# Minibinder designs against phospholipase A2 inhibitor gamma subunit B

The target was phospholipase A2 inhibitor gamma subunit B from Gloydius brevicaudus siniticus.

Target sequence: LECEVCMQPGKRCNGSMMTCKDNEDTCVMFQTEVIRAPLSFTFTSKMCSTSDTCHLDYVETNLPYELAVRSRRACCVGDECKTMPPVVLEHHDNRYNGLHCPGCIGFGSHECNEKLVSCRDTENQCLSLIGKNFDFVADDITIKGCATESLCSLLQKKIFSAIGEFDLDVKCTPVFPQSSQ

Starting binder sequence: MFERFRRYFRRFRREFRRFGLDDLEDDLNDALDRREEKFGSDSSLSFEFAQFLIFKLVAIKVAKKEEEKQ

Co-folded model of the target and the binder:
Amino acid sequence: LECEVCMQPGKRCNGSMMTCKDNEDTCVMFQTEVIRAPLSFTFTSKMCSTSDTCHLDYVETNLPYELAVRSRRACCVGDECKTMPPVVLEHHDNRYNGLHCPGCIGFGSHECNEKLVSCRDTENQCLSLIGKNFDFVADDITIKGCATESLCSLLQKKIFSAIGEFDLDVKCTPVFPQSSQ
Amino acid sequence: MFERFRRYFRRFRREFRRFGLDDLEDDLNDALDRREEKFGSDSSLSFEFAQFLIFKLVAIKVAKKEEEKQ
Repeated sequence: LECEVCMQPGKRCNGSMMTCKDNEDTCVMFQTEVIRAPLSFTFTSKMCSTSDTCHLDYVETNLPYELAVRSRRACCVGDECKTMPPVVLEHHDNRYNGLHCPGCIGFGSHECNEKLVSCRDTENQCLSLIGKNFDFVADDITIKGCATESLCSLLQKKIFSAIGEFDLDVKCTPVFPQSSQ
Repeated sequence: MFERFRRYFRRFRREFRRFGLDDLEDDLNDALDRREEKFGSDSSLSFEFAQFLIFKLVAIKVAKKEEEKQ
């Protein structure tokens, strides 16, 4: 299978075709928004992927410090990719939904000091993610916040293993409206 | 392969600057250099890992800047 691969800011990207790995059976197109309110930027990416992620259409997480990520994906193979409409994020509700989760970002000697994060849209999971790698930051990263169920499912897929040593330990707990005591 | 990702990260320079994360491109390139040094230039780097690396470093730098406001 060959797929177009690219990553660039904005609502479009173009790149060369790349031969996929043996376990990659689909092409995927993304539009992703990174938010540090009130600022944001959107980028588009295309790559090889696995078809078991194709139903995980929309993902969102809201973190402390007004930081958020939301993304939409669509899969295609062969000539389908030439007629696929652009993936667009514009149709998602960004209102708070009344749910809350503990949130923090921990790394190195900085402790993960939890504070409450307000969830949005269809976020109904409290995410706890620990990432280990040997890149720029040698220490683990801990991320807690609100997430969609689809993001939790996505992060547990094996495609987030890099060659070598990047491990994600992902836990999600459903959150429900808190009743009055 | 690493040079392709360095070109991708360069394209985000303006966006990183708008976020007040001017040194993020340099940190991303340092991470690529360390990975290439440890695993060799023949090692592959998935696009999913590269996107997660951007998010990881954005999260760390935002957290650092917000704690410095204290």

All structures were modeled, so every effect on binding is a prediction and not a measurement.

## Design 1: F55E, I60F, E66I

In the starting binder, the first reference, these helix 3 residues all met the target: F55 at L63, V69 and I143, I60 at F107 and I141, and E66 at Y65 and, by a salt bridge, R36. The design ranked worse and was dropped. E55 touched target T32 and V69, F60 kept the same partners, I66 lost the bridge, and the binder shifted. Placing a charge in a hydrophobic patch was a plausible cost, though no change was isolated.

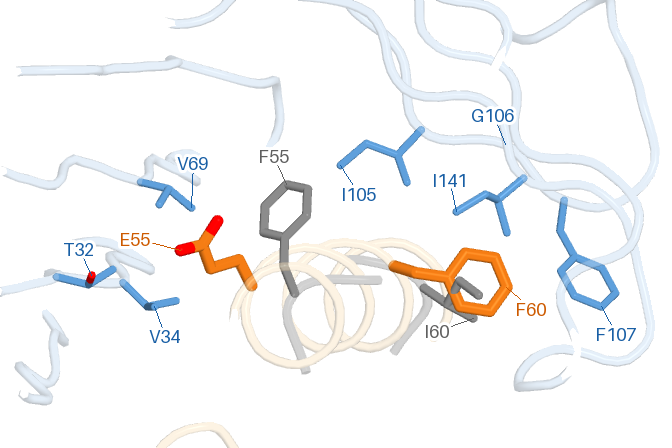
F55E and I60F near target V69, F107 and I141, with old side chains gray, new ones orange and target residues blue. Dashes in these pictures mark polar contacts in a single prediction; some don't hold up in repeat predictions, and the text doesn't count them.

## Design 2: Y8M, D30G

Binder Y8, in helix 1, lay against target C6 and M7, while D30, in helix 2, had no lasting target contact. The ranking was essentially unchanged, and the reference stayed. M8 retained the contact with target M7, suggesting that a long nonpolar side chain could partly replace the ring.

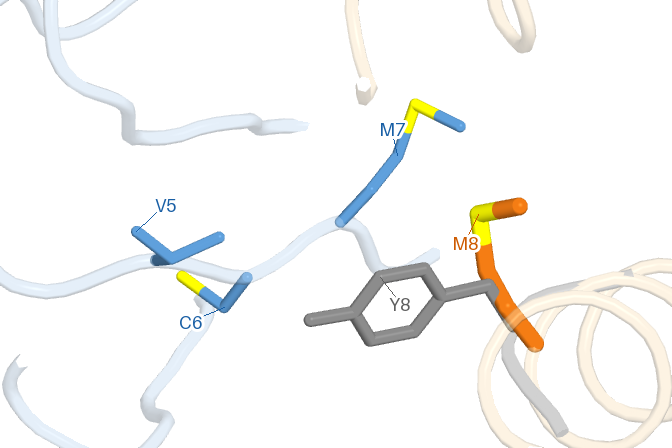
Y8M beside target V5, C6 and M7.

## Design 3: F19L, E48D

Binder F19, in helix 1, covered target V34 to R36 and L39 to F41, and E48, in helix 3, touched target I159 and F160. This design ranked slightly better and became the reference. L19 kept target R36, S40 and F41 as partners, including the backbone hydrogen bond to R36. D48 formed a salt bridge with target K158, which may explain the small gain.

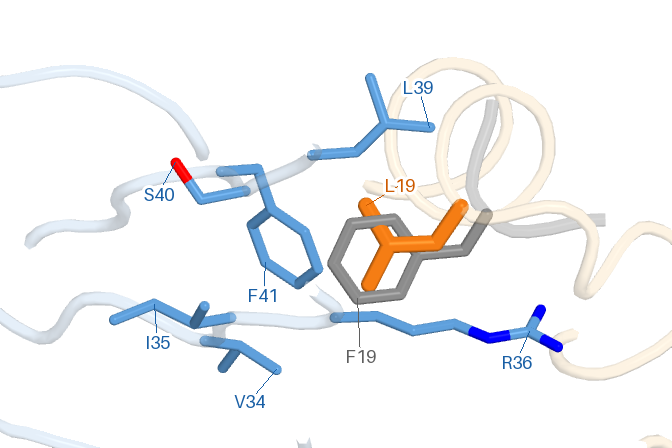
F19L among target V34, R36, L39, S40 and F41.

## Design 4: D48E, K56I

In helix 3, D48 had paired with target K158, and K56 had rested on target F134 and I141. Changing both left the ranking about level and the reference in place. E48 hydrogen-bonded to target S49, perhaps offsetting the lost bridge, while I56 only grazed the target.

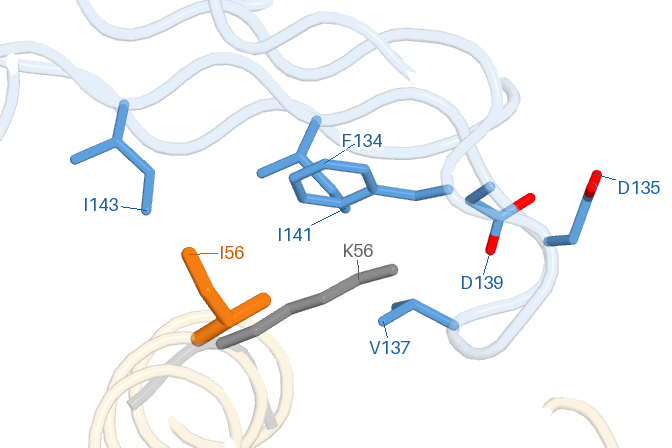
K56I near target F134, V137, I141 and I143.

## Design 5: R4L, E15W

In helix 1, R4 had brushed target V5, S16 and M18, and E15 had contacted target P9 and F41. The pair ranked worse and was discarded. L4 remained peripheral, and W15 reached target V34, F41 and F43. Binder F12 and F16 both lost target F41, so the bulky indole may have displaced its neighbors.

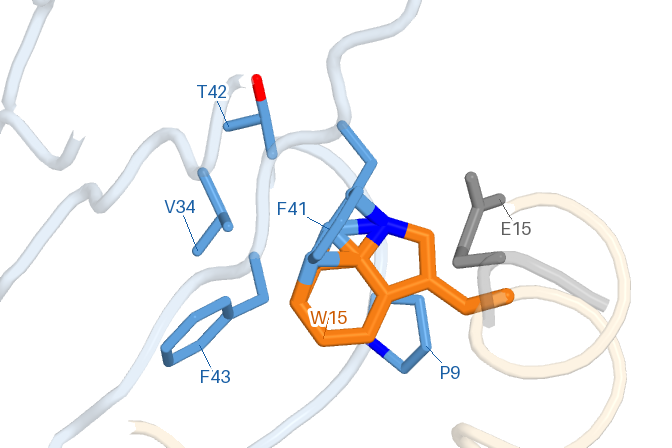
E15W near target P9, V34, F41 and F43.

## Design 6: E15I, I60S

These changes replaced binder E15, next to target P9 and F41, and binder I60, next to target F107 and I141. The result ranked worse than the reference. I15 kept both partners, but the small S60 scarcely reached its own, and binder R18 and L19 lost their hydrogen bonds to the target. Either site could have caused the decline.

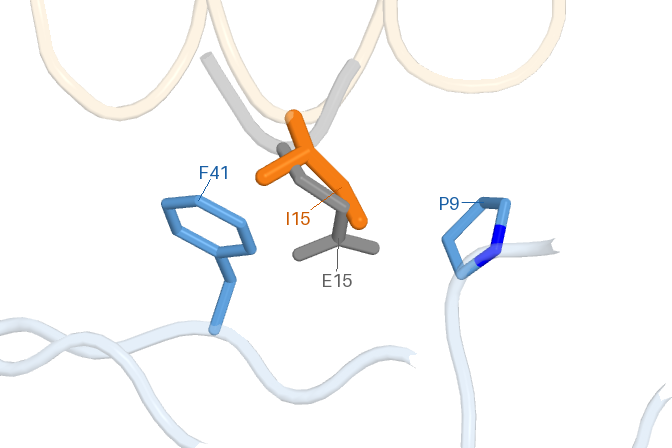
E15I beside target P9 and F41.

## Design 7: Y8G, L19A, E66I

Binder Y8 had touched target C6 and M7, L19 had engaged target R36, S40 and F41, and E66 had bridged to target R36. Together the changes ranked far worse. G8 and A19 made only marginal contact, and I66 retained just target Y65. Removing two packing side chains and a charge pair probably compounded the losses, and glycine may also have destabilized helix 1.

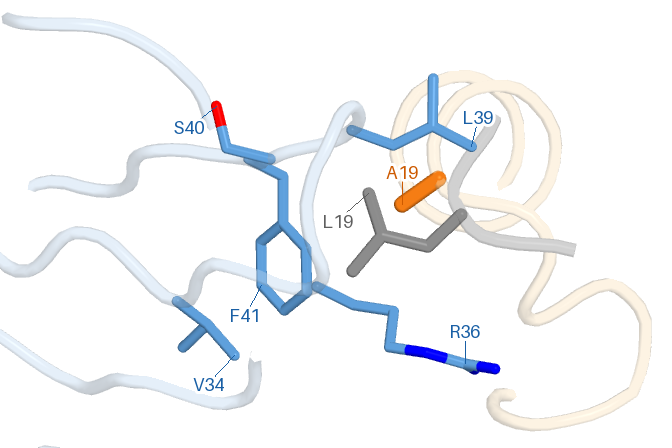
L19A near target R36, L39, S40 and F41.

## Design 8: D48E, K56F

The reference still had D48 against target K158 and K56 against target F134 and I141. This design ranked about the same and was not adopted. E48 bridged to target R73, hydrogen-bonded to S49 and touched F30, M47 and I159. F56 added target I143, but binder F55 lost it and binder I60 lost target F107, so gains and losses may have canceled.

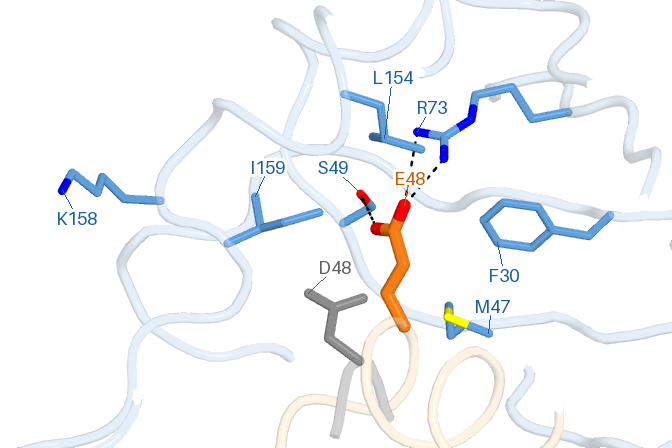
D48E among target F30, M47, S49, R73, K158 and I159.

## Design 9: F47D, I60K

Two hydrophobic helix 3 residues became charged: F47, which had touched target V5 and M47, and I60, which had touched target F107 and I141. The design ranked better, and both changes were carried forward. D47 kept target M47 and K60 kept target F107, while the binder's S44 backbone bonded to target K21 and its Q51 reached target F43. The reduced contacts at the changed sites did not explain the gain.

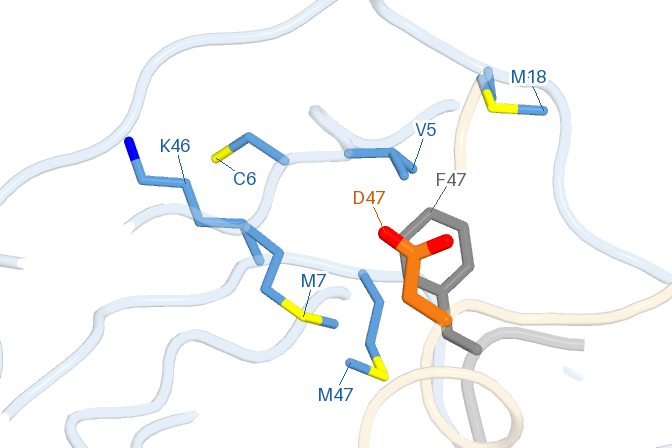
F47D near target V5, M18, K46 and M47.

## Design 10: F55W, K56I

Binder F55 had sat against target L63, V69 and I143, and K56 now touched target I141 and bridged to D135. No clear difference in ranking followed, and the reference was retained. W55 contacted target T61, V69 and L129, and I56 contacted target F134 and I141. The patch apparently accommodated a larger ring, although the lost bridge could have masked a benefit.

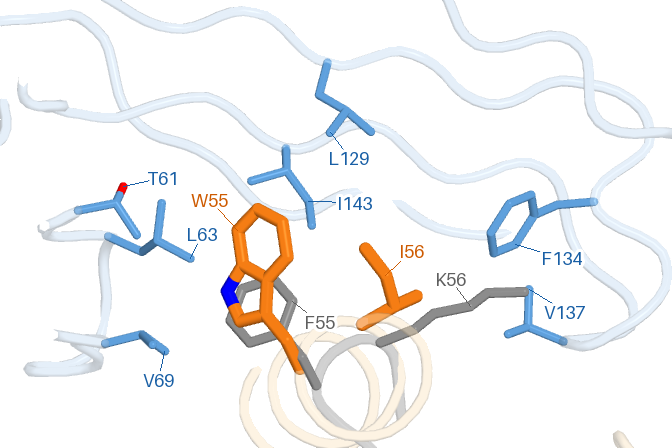
F55W and K56I near target T61, V69, L129 and F134.

## Design 11: Y8F, F12L, L57V

Binder Y8 had contacted target C6 and M7, F12 had spanned target M7, Q8, P9, F41 and F43, and L57 had skimmed target D135. The combination ranked worse. L12 reached only target P9 and F41, F8 moved toward the vacated surface, and V57 made no persistent contact. Loss of the broadly engaged F12 ring was one possible cause, and Y8F another.

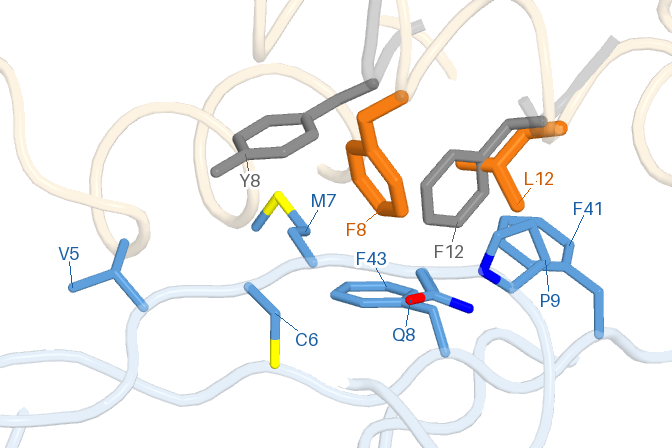
F12L and Y8F near target M7, Q8, P9, F41 and F43.

## Design 12: Y8F, F39Y

A hydroxyl was removed from binder Y8, beside target C6 and M7, and one was added to F39, in helix 2 beside target F136. The design ranked far worse. Both rings kept their partners, although binder L19 lost target R36 and binder F16 lost target F41. Contacts at the changed positions did not account for so large a drop.

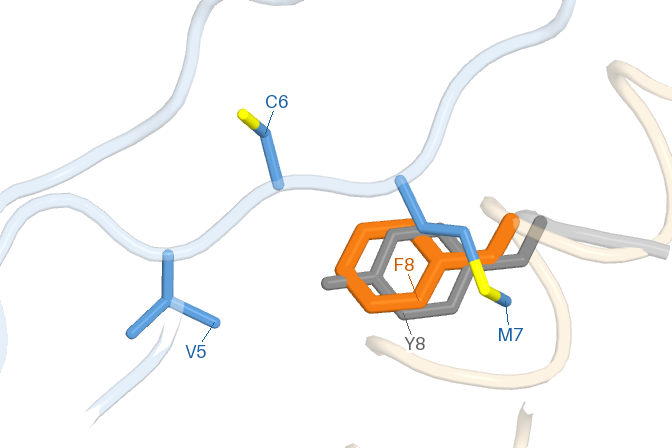
Y8F beside target V5, C6 and M7.

## Design 13: E15D, R35L

Binder E15 had touched target P9 and F41, while R35, in helix 2, had touched target F136 and bridged to E165. The ranking hardly moved, so the reference stood. D15 kept target F41, and L35 lay against target D135, F136 and F166, where nonpolar contact may have compensated for the bridge.

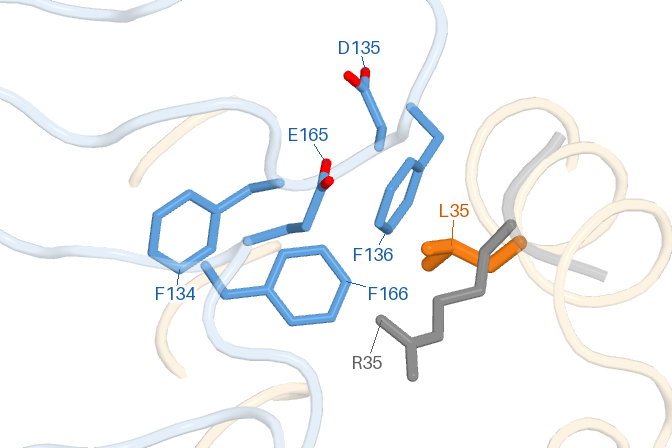
R35L among target D135, F136, E165 and F166.

## Design 14: D47A, D48E

In the reference, D47 contacted target M47 and D48 contacted target F160. With both changed, the design ranked worse. A47 still touched target M47, and E48 met target F30 and I159 and bridged to R73, but the bond from binder S44 to target K21 disappeared. Because D48E had appeared in two neutral designs, D47A was the likelier cause, although those designs had a different background.

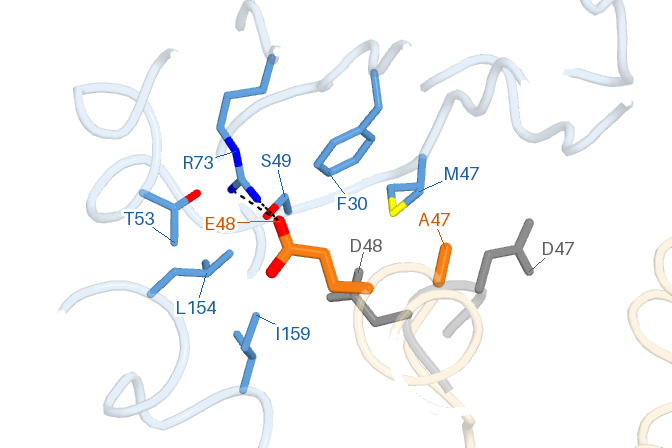
D48E and D47A near target F30, M47, R73 and I159.

## Design 15: F49D, F55W, E67R

Along helix 3, F49 had touched target F136, I163 and F166, F55 had touched target L63, V69 and I143, and E67 had hydrogen-bonded to target Y65. This design ranked better and became the reference. D49 bridged to target K158, and W55 again met target T61, V69 and L129. R67 lay against target H110 and hydrogen-bonded to the target backbone at I105 and E111. The new polar contacts may have driven the gain, since F55W had been neutral alongside K56I, but none of the changes was tested alone.

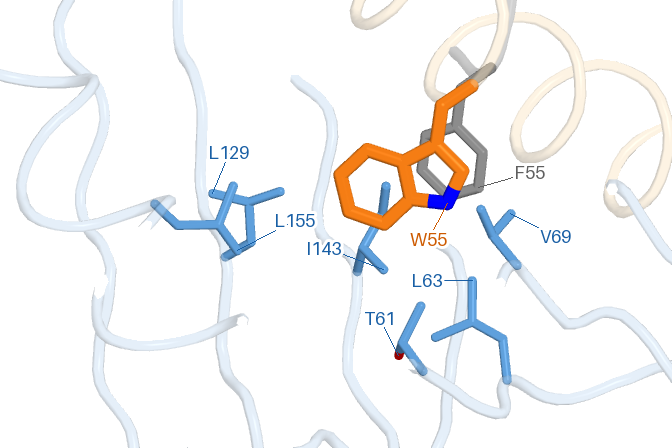
F55W among target T61, L63, V69, L129 and I143.

## The combined changes: F19L, F47D, E48D, F49D, F55W, I60K, E67R

Design 15 was the best overall. It ranked far better than the starting binder, and its interface was predicted with confidence.

Final binder sequence: MFERFRRYFRRFRREFRRLGLDDLEDDLNDALDRREEKFGSDSSLSDDDAQFLIWKLVAKKVAKKEREKQ

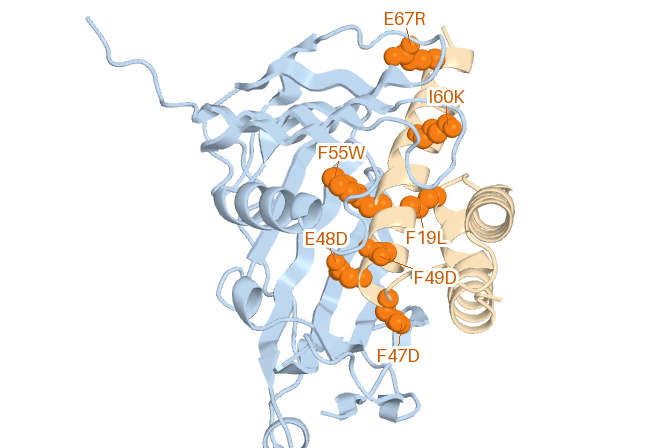
The final complex, with the target pale blue, the binder pale orange and side chains that differ from the start as orange spheres.

## What the predictions favored

Binder helices 1 and 3 carried most of the modeled interface, with helix 2 gathered around target F136. In helix 1, the predictions favored substantial ring or nonpolar side chains: Y8 on target C6 and M7, F12 across target M7 to P9, F41 and F43, and L19 by target R36 and F41. An acidic residue was preferred at position 15.

In helix 3, they favored an aromatic residue at position 55, facing target V69, flanked by charged side chains. Binder D47 sat by target M47, D48 and D49 paired with target K158, K60 with target D139 and E66 with target R36, while R67 bonded to the target backbone. Binder positions 35 and 56 appeared tolerant of hydrophobic replacements.

The binder changes to avoid were inferred only from combinations: a charge at 55, very small residues at 8, 19 or 60, hydrophobic residues at 15 or 66, and loss of F12 or D47. Even the conservative Y8F appeared only in designs that ranked worse, and extra contacts at one position did not reliably improve predicted binding.